The binder covers a patch of mostly helical surface on a DUF2247 family protein from Bacillales. A tryptophan and several aliphatic side chains give the patch its hydrophobic character, with glutamates around them and loops that offer backbone groups for hydrogen bonding.

Target sequence: MYKTEIITKNGFDCNWSTLFIGRQFNLISALEVTNYAVKYLENNPNANNELMLELAWEQEEVKVDNILESITSDSSSEDMKREYHKWLYSTVKETYSHSSDEDIFEEIENIFSIFNTPENMYDFFRKVSDAFYYPHDSKNTIKELVEEFLETEKELIFK

The starting design is a 77-residue minibinder: MRRRSRASEASRREFSRRYASMSEEEREAVRSEIKSEALAAYDEALASGSPNPAQAVREFVLDPERYLEIIERVERR

Modelled complex:
Amino acid sequence: MYKTEIITKNGFDCNWSTLFIGRQFNLISALEVTNYAVKYLENNPNANNELMLELAWEQEEVKVDNILESITSDSSSEDMKREYHKWLYSTVKETYSHSSDEDIFEEIENIFSIFNTPENMYDFFRKVSDAFYYPHDSKNTIKELVEEFLETEKELIFK
Amino acid sequence: MRRRSRASEASRREFSRRYASMSEEEREAVRSEIKSEALAAYDEALASGSPNPAQAVREFVLDPERYLEIIERVERR
């Protein structure tokens, strides 16, 4: 599982909708959400929302997810899509930054599975597979493919 | 206050580390104790005539030393 730090280290804002999407894809633990709520309350002394107070001490996964869903109930579909792309960008970048050339394809395959085989990764995943297995026939290195994918995802975050 | 803030941060990280390393049965016990103490903080403040019993809950959830005490109790039985 990840920490919310992979979001913020890329300069992305981490908010309640970020946490909600992170939970939906099982990218962060319920404890990570509870710790975020505690920090939020520390940094916002006038915040007295009963859901956020409950979230700060609730640690049961189902209850955490239900409270988080309630906190984010007003978020638009567009907001949730942006948070999805923050996670996809950040996980691919984190993985690429720490992977050897020998491991990178398998690790990208794992990300593809974590996000439930998303259509927006089909072309990227296929190109990485081709470059990994047939490097002398590929127009692009895996590094170039990852950088291109990350730039595309970044545009979706800031659009 | 700044001194307490740094000690609080270290305690919060220690809670997270120890909680993650516990068995599921132990984590369930810790969750139950935290819930019980949060509700008790609310009830005690209400019984003493506090106009803002939610403040007592806020003070509890912002006190990681209490969370570590709960872990120690669960680990001892």

All the structures and binding effects below are computed, so however believable they look, they remain predictions.

At the start, the binder's first helix lies against the target's Leu31, Asn35, Val38 and Glu42. Its second helix meets the target's Trp57, Gln59 and Glu60, and its third reaches the loop containing the target's Pro45. Every substitution is in the binder and is made on the best design so far.

F15L+R31L ranks lower than the starting design. The binder's Phe15 only grazes the target's Leu31 and Gln59, while its Arg31 rests against Gln59 and Glu60. Leucine at 31 removes a positive charge beside an acidic residue, which could be the cost, but the two substitutions cannot be separated. The variant has no reliable docked structure, so its new contacts are unknown.

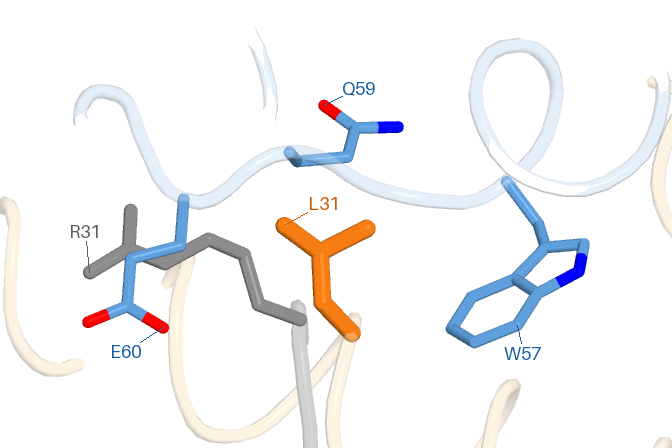
R31L near the target's Trp57, Gln59 and Glu60, with the variant laid onto the earlier pose; close-ups show the old side chain in gray, the new one in orange and target residues in blue. Throughout, dashed lines are the polar contacts of just the one model drawn; the text goes by what most predictions agree on, which may be fewer bonds.

With R12H, predicted binding is reduced. The binder's Arg12 lies against the target's Val38 and forms a salt bridge with Glu42. Histidine is shorter and mostly neutral, so it probably cannot do both jobs, although the variant's placement is too uncertain to check.

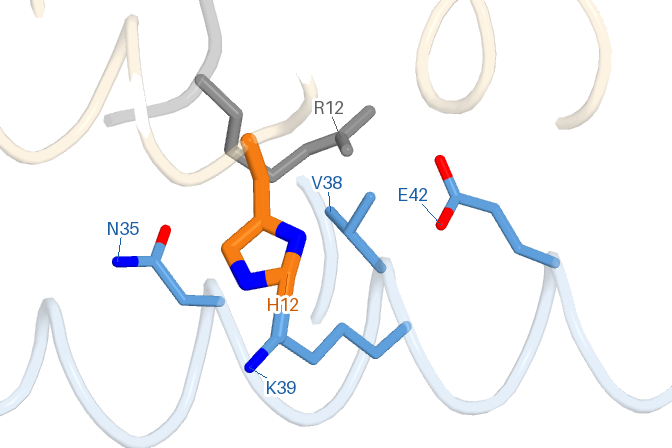
R12H beside the target's Asn35, Val38, Lys39 and Glu42.

R12E+K35S is disfavored by the calculation. Glutamate at 12 would face the target's Glu42 with a like charge. Serine at 35 removes a possible repulsion from the target's Lys63, but also gives up the long lysine chain that leans on Trp57. Either loss could matter, and no dependable pose emerges.

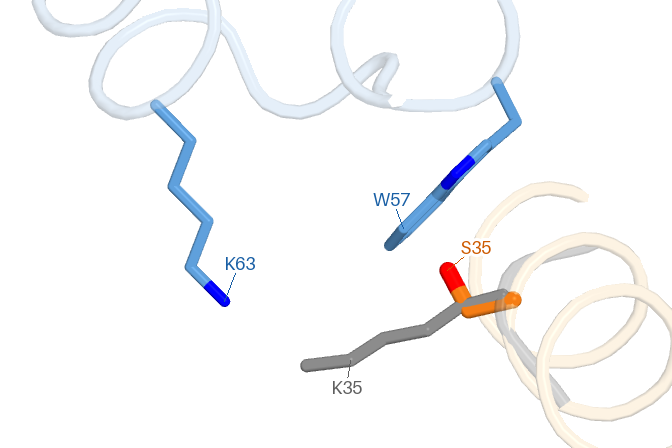
K35S with the target's Trp57 and Lys63, the variant overlaid on the earlier pose.

Y19L is predicted to diminish binding. The ring of the binder's Tyr19, in the first helix, sits against the target's Leu31 and Gln59. The leucine variant cannot be placed with confidence; a reasonable inference is that this position needs the reach and flat face of an aromatic side chain.

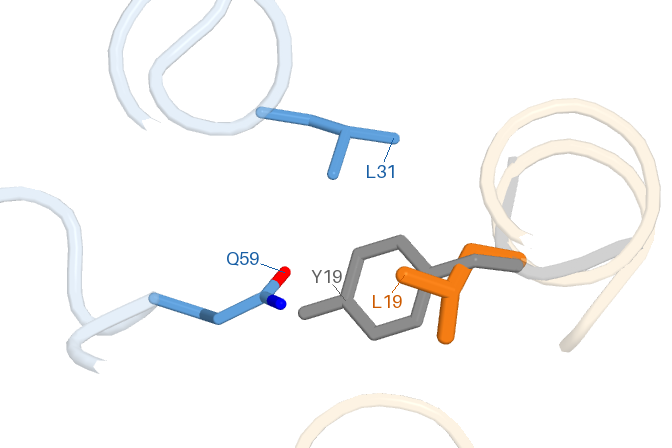
Y19L with the target's Leu31 and Gln59, the variant overlaid on the earlier pose.

S16L ranks below the starting design. The binder's Ser16 makes a hydrogen bond to the target's Asn35. Leucine cannot make that bond and adds bulk at a polar contact, which may be why the model no longer settles on a binding mode.

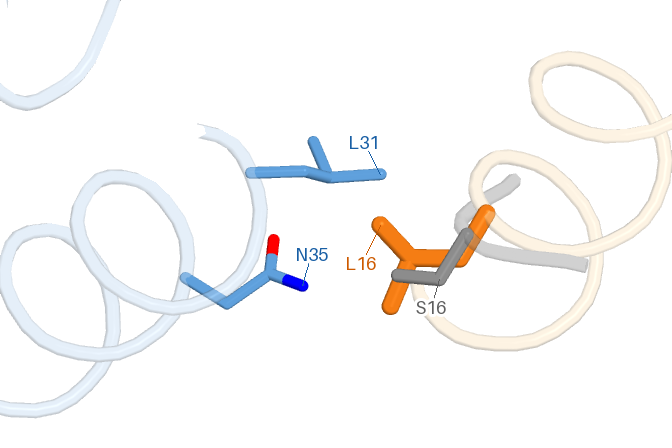
S16L next to the target's Leu31 and Asn35.

The calculation disfavors R58T+Y67W. From the binder's third helix, Arg58 hydrogen-bonds to the backbone of the target's Leu41, Asn44 and Ala47 and lies against Leu41, Pro45 and Leu53. Threonine is much too short to reproduce that network. The binder's Tyr67 only brushes the target's Ala56, Trp57 and Gln59, so losing the arginine is the likelier cause, but the unresolved pose leaves room for a problem with the bulkier tryptophan.

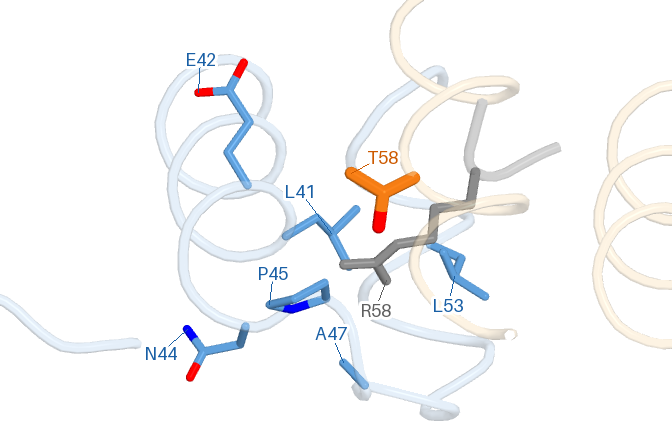
R58T among the target's Leu41, Glu42, Asn44, Pro45, Ala47 and Leu53.

For R12Y+R58K, predicted binding is reduced, and the docking is uncertain. Tyrosine at 12 cannot form the salt bridge to the target's Glu42. Lysine at 58 keeps the charge, but its amine cannot span backbone carbonyls as arginine's flat guanidinium can. Since position 12 also changes, this is not a clean test of lysine.

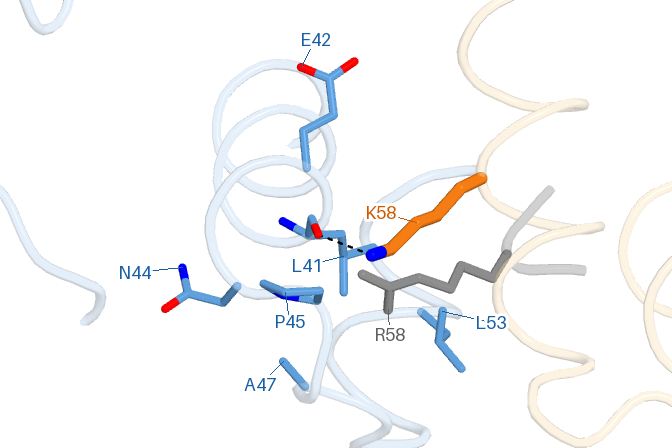
R58K among the target's Leu41, Glu42, Asn44, Pro45, Ala47 and Leu53.

I34G+L62K ranks lower. The binder's Ile34 presses on the target's Trp57, and its Leu62 on Val38 and Glu42. Glycine removes a side chain and tends to destabilize a helix, while lysine brings charge to a partly hydrophobic contact. Any attraction to Glu42 seems not to compensate, though there is no trustworthy complex to inspect.

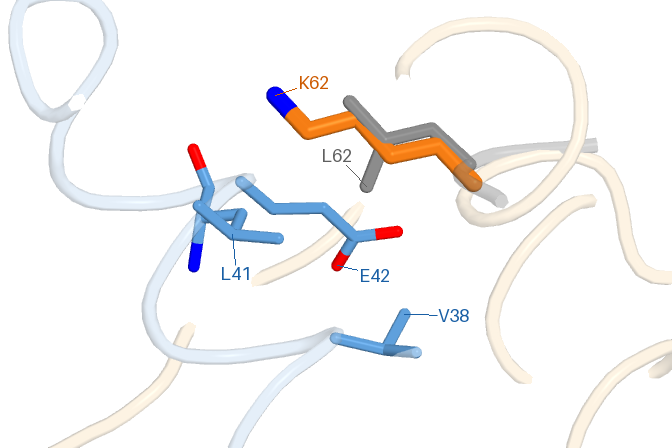
L62K with the target's Val38, Leu41 and Glu42, the variant overlaid on the earlier pose.

F15I+R31I+R58T is predicted to diminish binding. It trades the ring at 15 for a branched chain, removes the charge near the target's Glu60 and takes away the arginine that bonds to the target's loop. With these changes combined and no firm pose, none can be singled out.

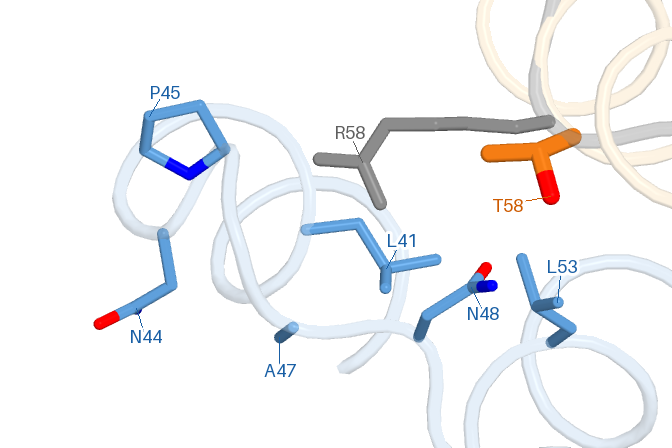
R58T with the target's Leu41, Asn44, Pro45, Ala47, Asn48 and Leu53, the variant overlaid on the earlier pose.

Y19W+Q55L is favored by the calculation and becomes the best design so far. Where the binder's Tyr19 touched the target's Leu31 and Gln59, Trp19 lies against Gln59 and Glu60 and hydrogen-bonds to Glu60. An indole suits such a site because it offers both a broad face and an NH donor. Position 55 has no lasting target contact before or after, so the tryptophan is the more obvious explanation, though it is not tested alone.

The binder also shifts on the target. Its Ser16 switches hydrogen-bond partners from Asn35 to Gln59, its Arg27 gains a salt bridge with Glu60, and its Arg31 moves off Gln59 and onto Trp57. The salt bridge from its Arg12 to Glu42 is lost, so that pairing is apparently dispensable in the new pose.

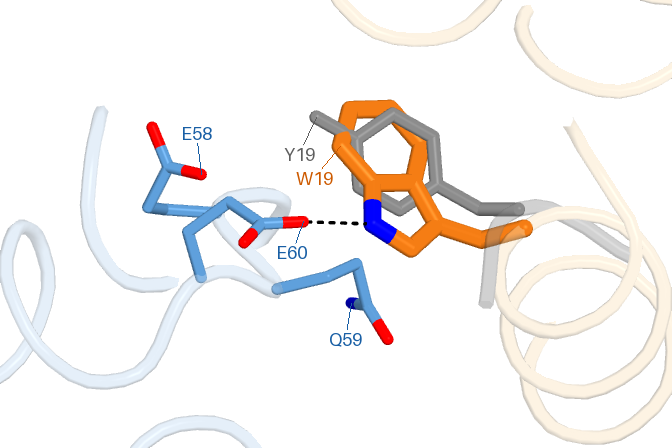
Y19W with the target's Glu58, Gln59 and Glu60, the old binder laid onto the new pose.

V61L ranks far lower than that design. The binder's Val61, in the third helix, now nestles against the target's Leu53 and Trp57. Leucine is also hydrophobic but is longer and differently branched, and the variant has no convincing pose. The result suggests a snug site with little spare room.

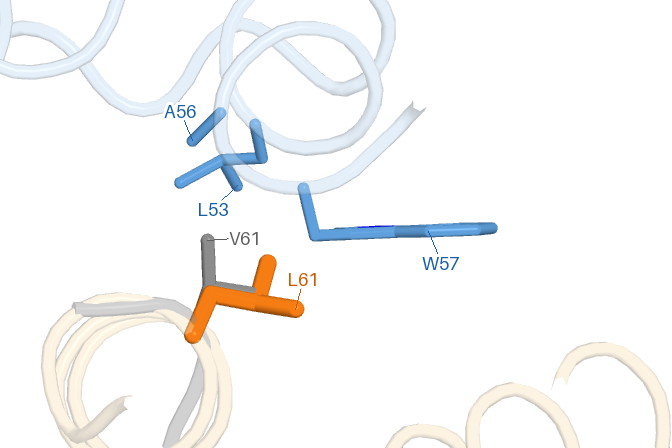
V61L with the target's Leu53, Ala56 and Trp57, the variant overlaid on the earlier pose.

With F15Y+R27K+A38M, predicted binding is improved, and all three substitutions are carried forward. The binder's Phe15 rested on the target's Gln59; Tyr15 keeps that contact, adds one with Trp57 and hydrogen-bonds to the Trp57 backbone, plausibly through its new hydroxyl. Lys27 retains the salt bridge to the target's Glu60 and also lies against it. Met38 reaches Trp57, whereas alanine had no steady contact.

Fuller coverage of the tryptophan may explain the gain, but the credit belongs to the set. It comes even though the binder's Glu24 ends up near the like-charged Glu60 and its Leu62 loses contact with the target's Leu41.

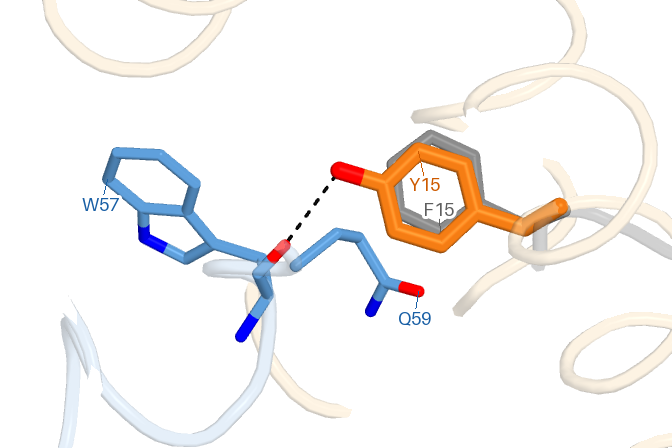
F15Y beside the target's Trp57 and Gln59.

R31F is predicted to diminish binding sharply. In this pose the binder's Arg31 lies against the target's Trp57 and Lys63 and forms a salt bridge with Glu58. Phenylalanine might seem a good partner for tryptophan, and it removes a positive charge near Lys63, yet no reliable complex results. The arginine's flexible reach and its pairing with Glu58 appear to outweigh that repulsion.

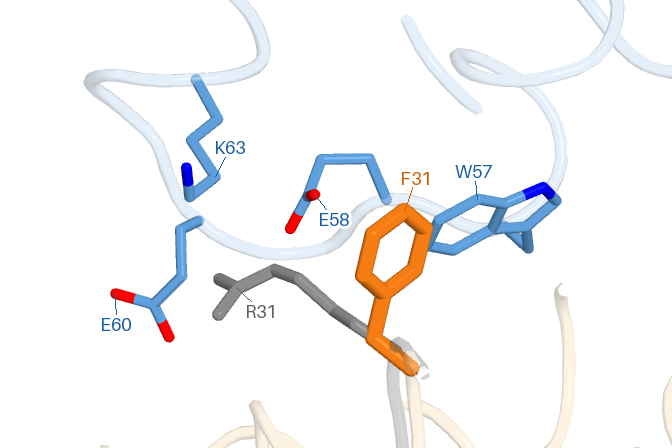
R31F with the target's Trp57, Glu58, Glu60 and Lys63, the variant overlaid on the earlier pose.

R6K ranks higher and joins the best design so far. Neither arginine nor lysine at this position in the first helix makes a sustained contact with the target. Elsewhere, the binder's Ala54 gains a contact with the target's Asn48, but the contacts do not explain how this conservative swap helps.

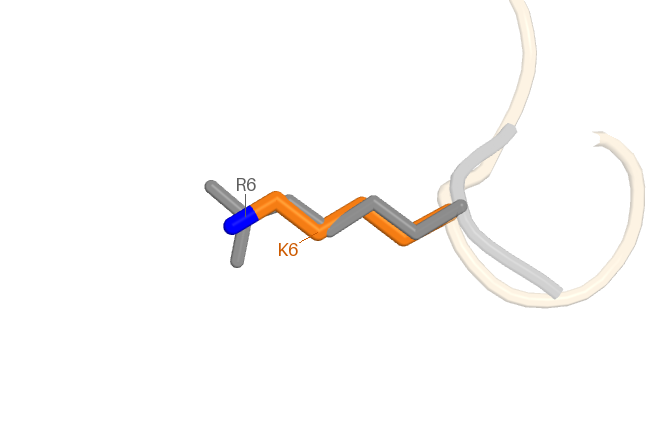
R6K, with no target residue close enough to be drawn.

E28Q+R31M+R58Y is strongly disfavored by the calculation. The binder's Glu28 has no steady target partner, but both arginines do. Methionine at 31 cannot form the salt bridge to the target's Glu58, and tyrosine at 58 is unlikely to replace the bonds to the backbone of Leu41, Asn44 and Ala47. Either could account for the drop and the ill-defined pose.

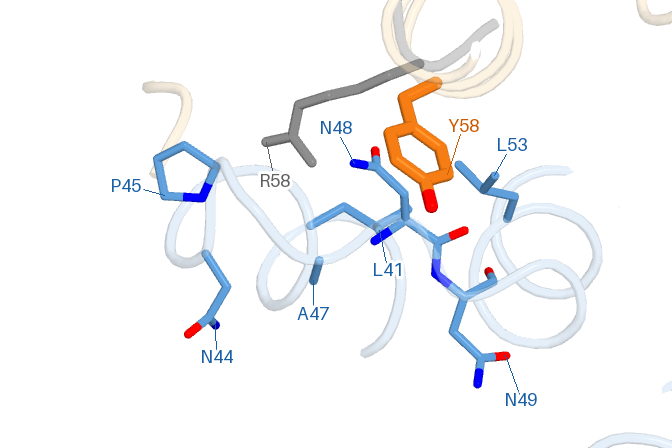
R58Y with the target's Leu41, Asn44, Pro45, Ala47, Asn48, Asn49 and Leu53, the variant overlaid on the earlier pose.

With R4I+R58V, predicted binding is greatly reduced. The binder's Arg4, in the loop before its first helix, rests on the target's Glu42 and forms a salt bridge with it, while Arg58 holds the nearby backbone. Isoleucine and valine have no side-chain donors or charge, so both polar attachments presumably disappear, although the docking is too uncertain to show it.

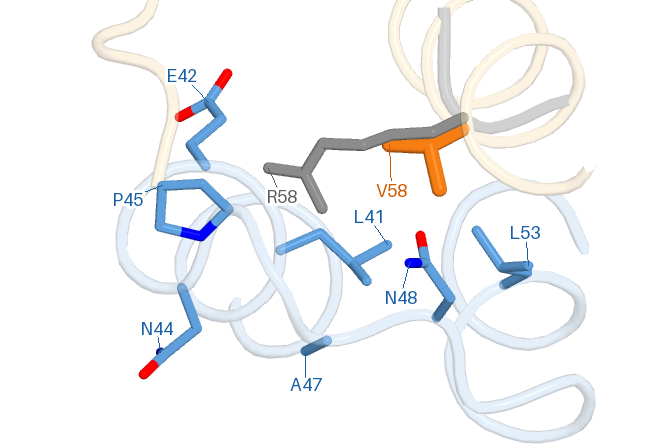
R58V with the target's Leu41, Glu42, Asn44, Pro45, Ala47, Asn48 and Leu53, the variant overlaid on the earlier pose.

R31Y+I34V ranks far lower than the best design so far. Tyrosine at 31 can donate a hydrogen bond but lacks the charge to pair with the target's Glu58, and valine at 34 shortens a side chain touching Trp57. The pose is unresolved and the blame cannot be divided, though the outcome resembles that of phenylalanine alone at 31.

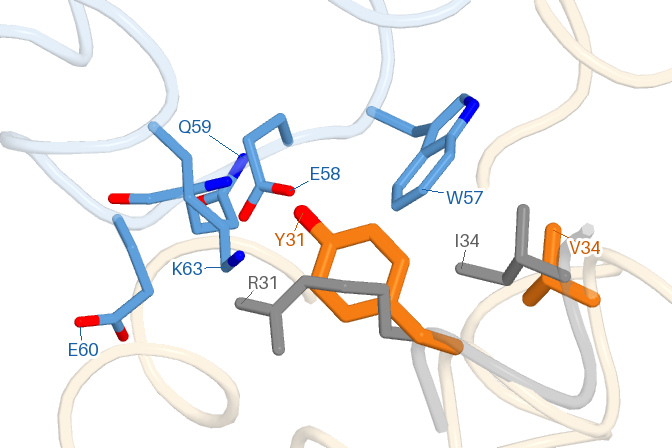
R31Y+I34V with the target's Trp57, Glu58, Gln59, Glu60 and Lys63, the variant overlaid on the earlier pose.

The best design overall carries R6K+F15Y+Y19W+R27K+A38M+Q55L. It ranks far higher than the starting design, and its interface is predicted with confidence.

Final sequence: MRRRSKASEASRREYSRRWASMSEEEKEAVRSEIKSEMLAAYDEALASGSPNPALAVREFVLDPERYLEIIERVERR

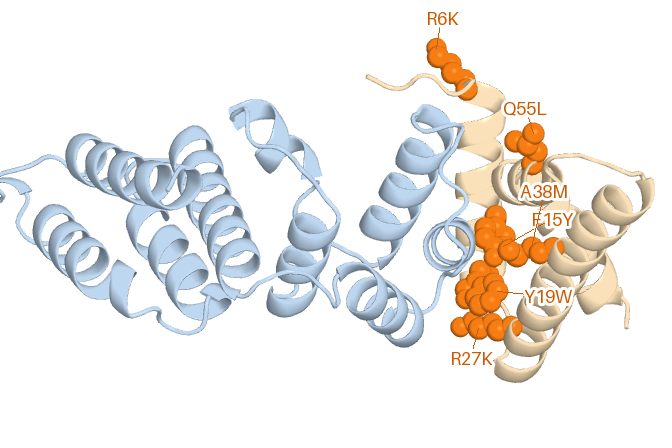
The whole final complex, with the target in pale blue, the binder in pale orange and the side chains that differ from the start as orange spheres.

The predictions favor a binder that surrounds the target's Trp57, here with Tyr15, Ile34, Met38, Val61, Tyr67 and the long chains of Arg31 and Lys35. Along the target's Glu58 to Glu60 loop, they favor side chains that can also make polar bonds: arginine at binder position 31 for Glu58, a small serine at 16 for Gln59, and tryptophan at 19 with a positive charge at 27 for Glu60. Across the patch, the binder's Arg58 holds the backbone around the target's Pro45, Arg4 pairs with Glu42, Leu62 rests on Leu41 and Glu42, and Arg12 touches Val38 and bonds to the Ala56 backbone.

The clearest things to avoid, by these predictions, are phenylalanine at binder position 31 and the extra length of leucine at 61. Histidine at 12 and leucine at 16 or 19 are also disfavored, as tested in the starting pose. Every design that replaces the binder's Arg58 ranks lower, though always alongside other substitutions. Overall, the calculation favors added contact with Trp57 and its neighboring loop, provided the surrounding hydrogen bonds and charge pairs are well served.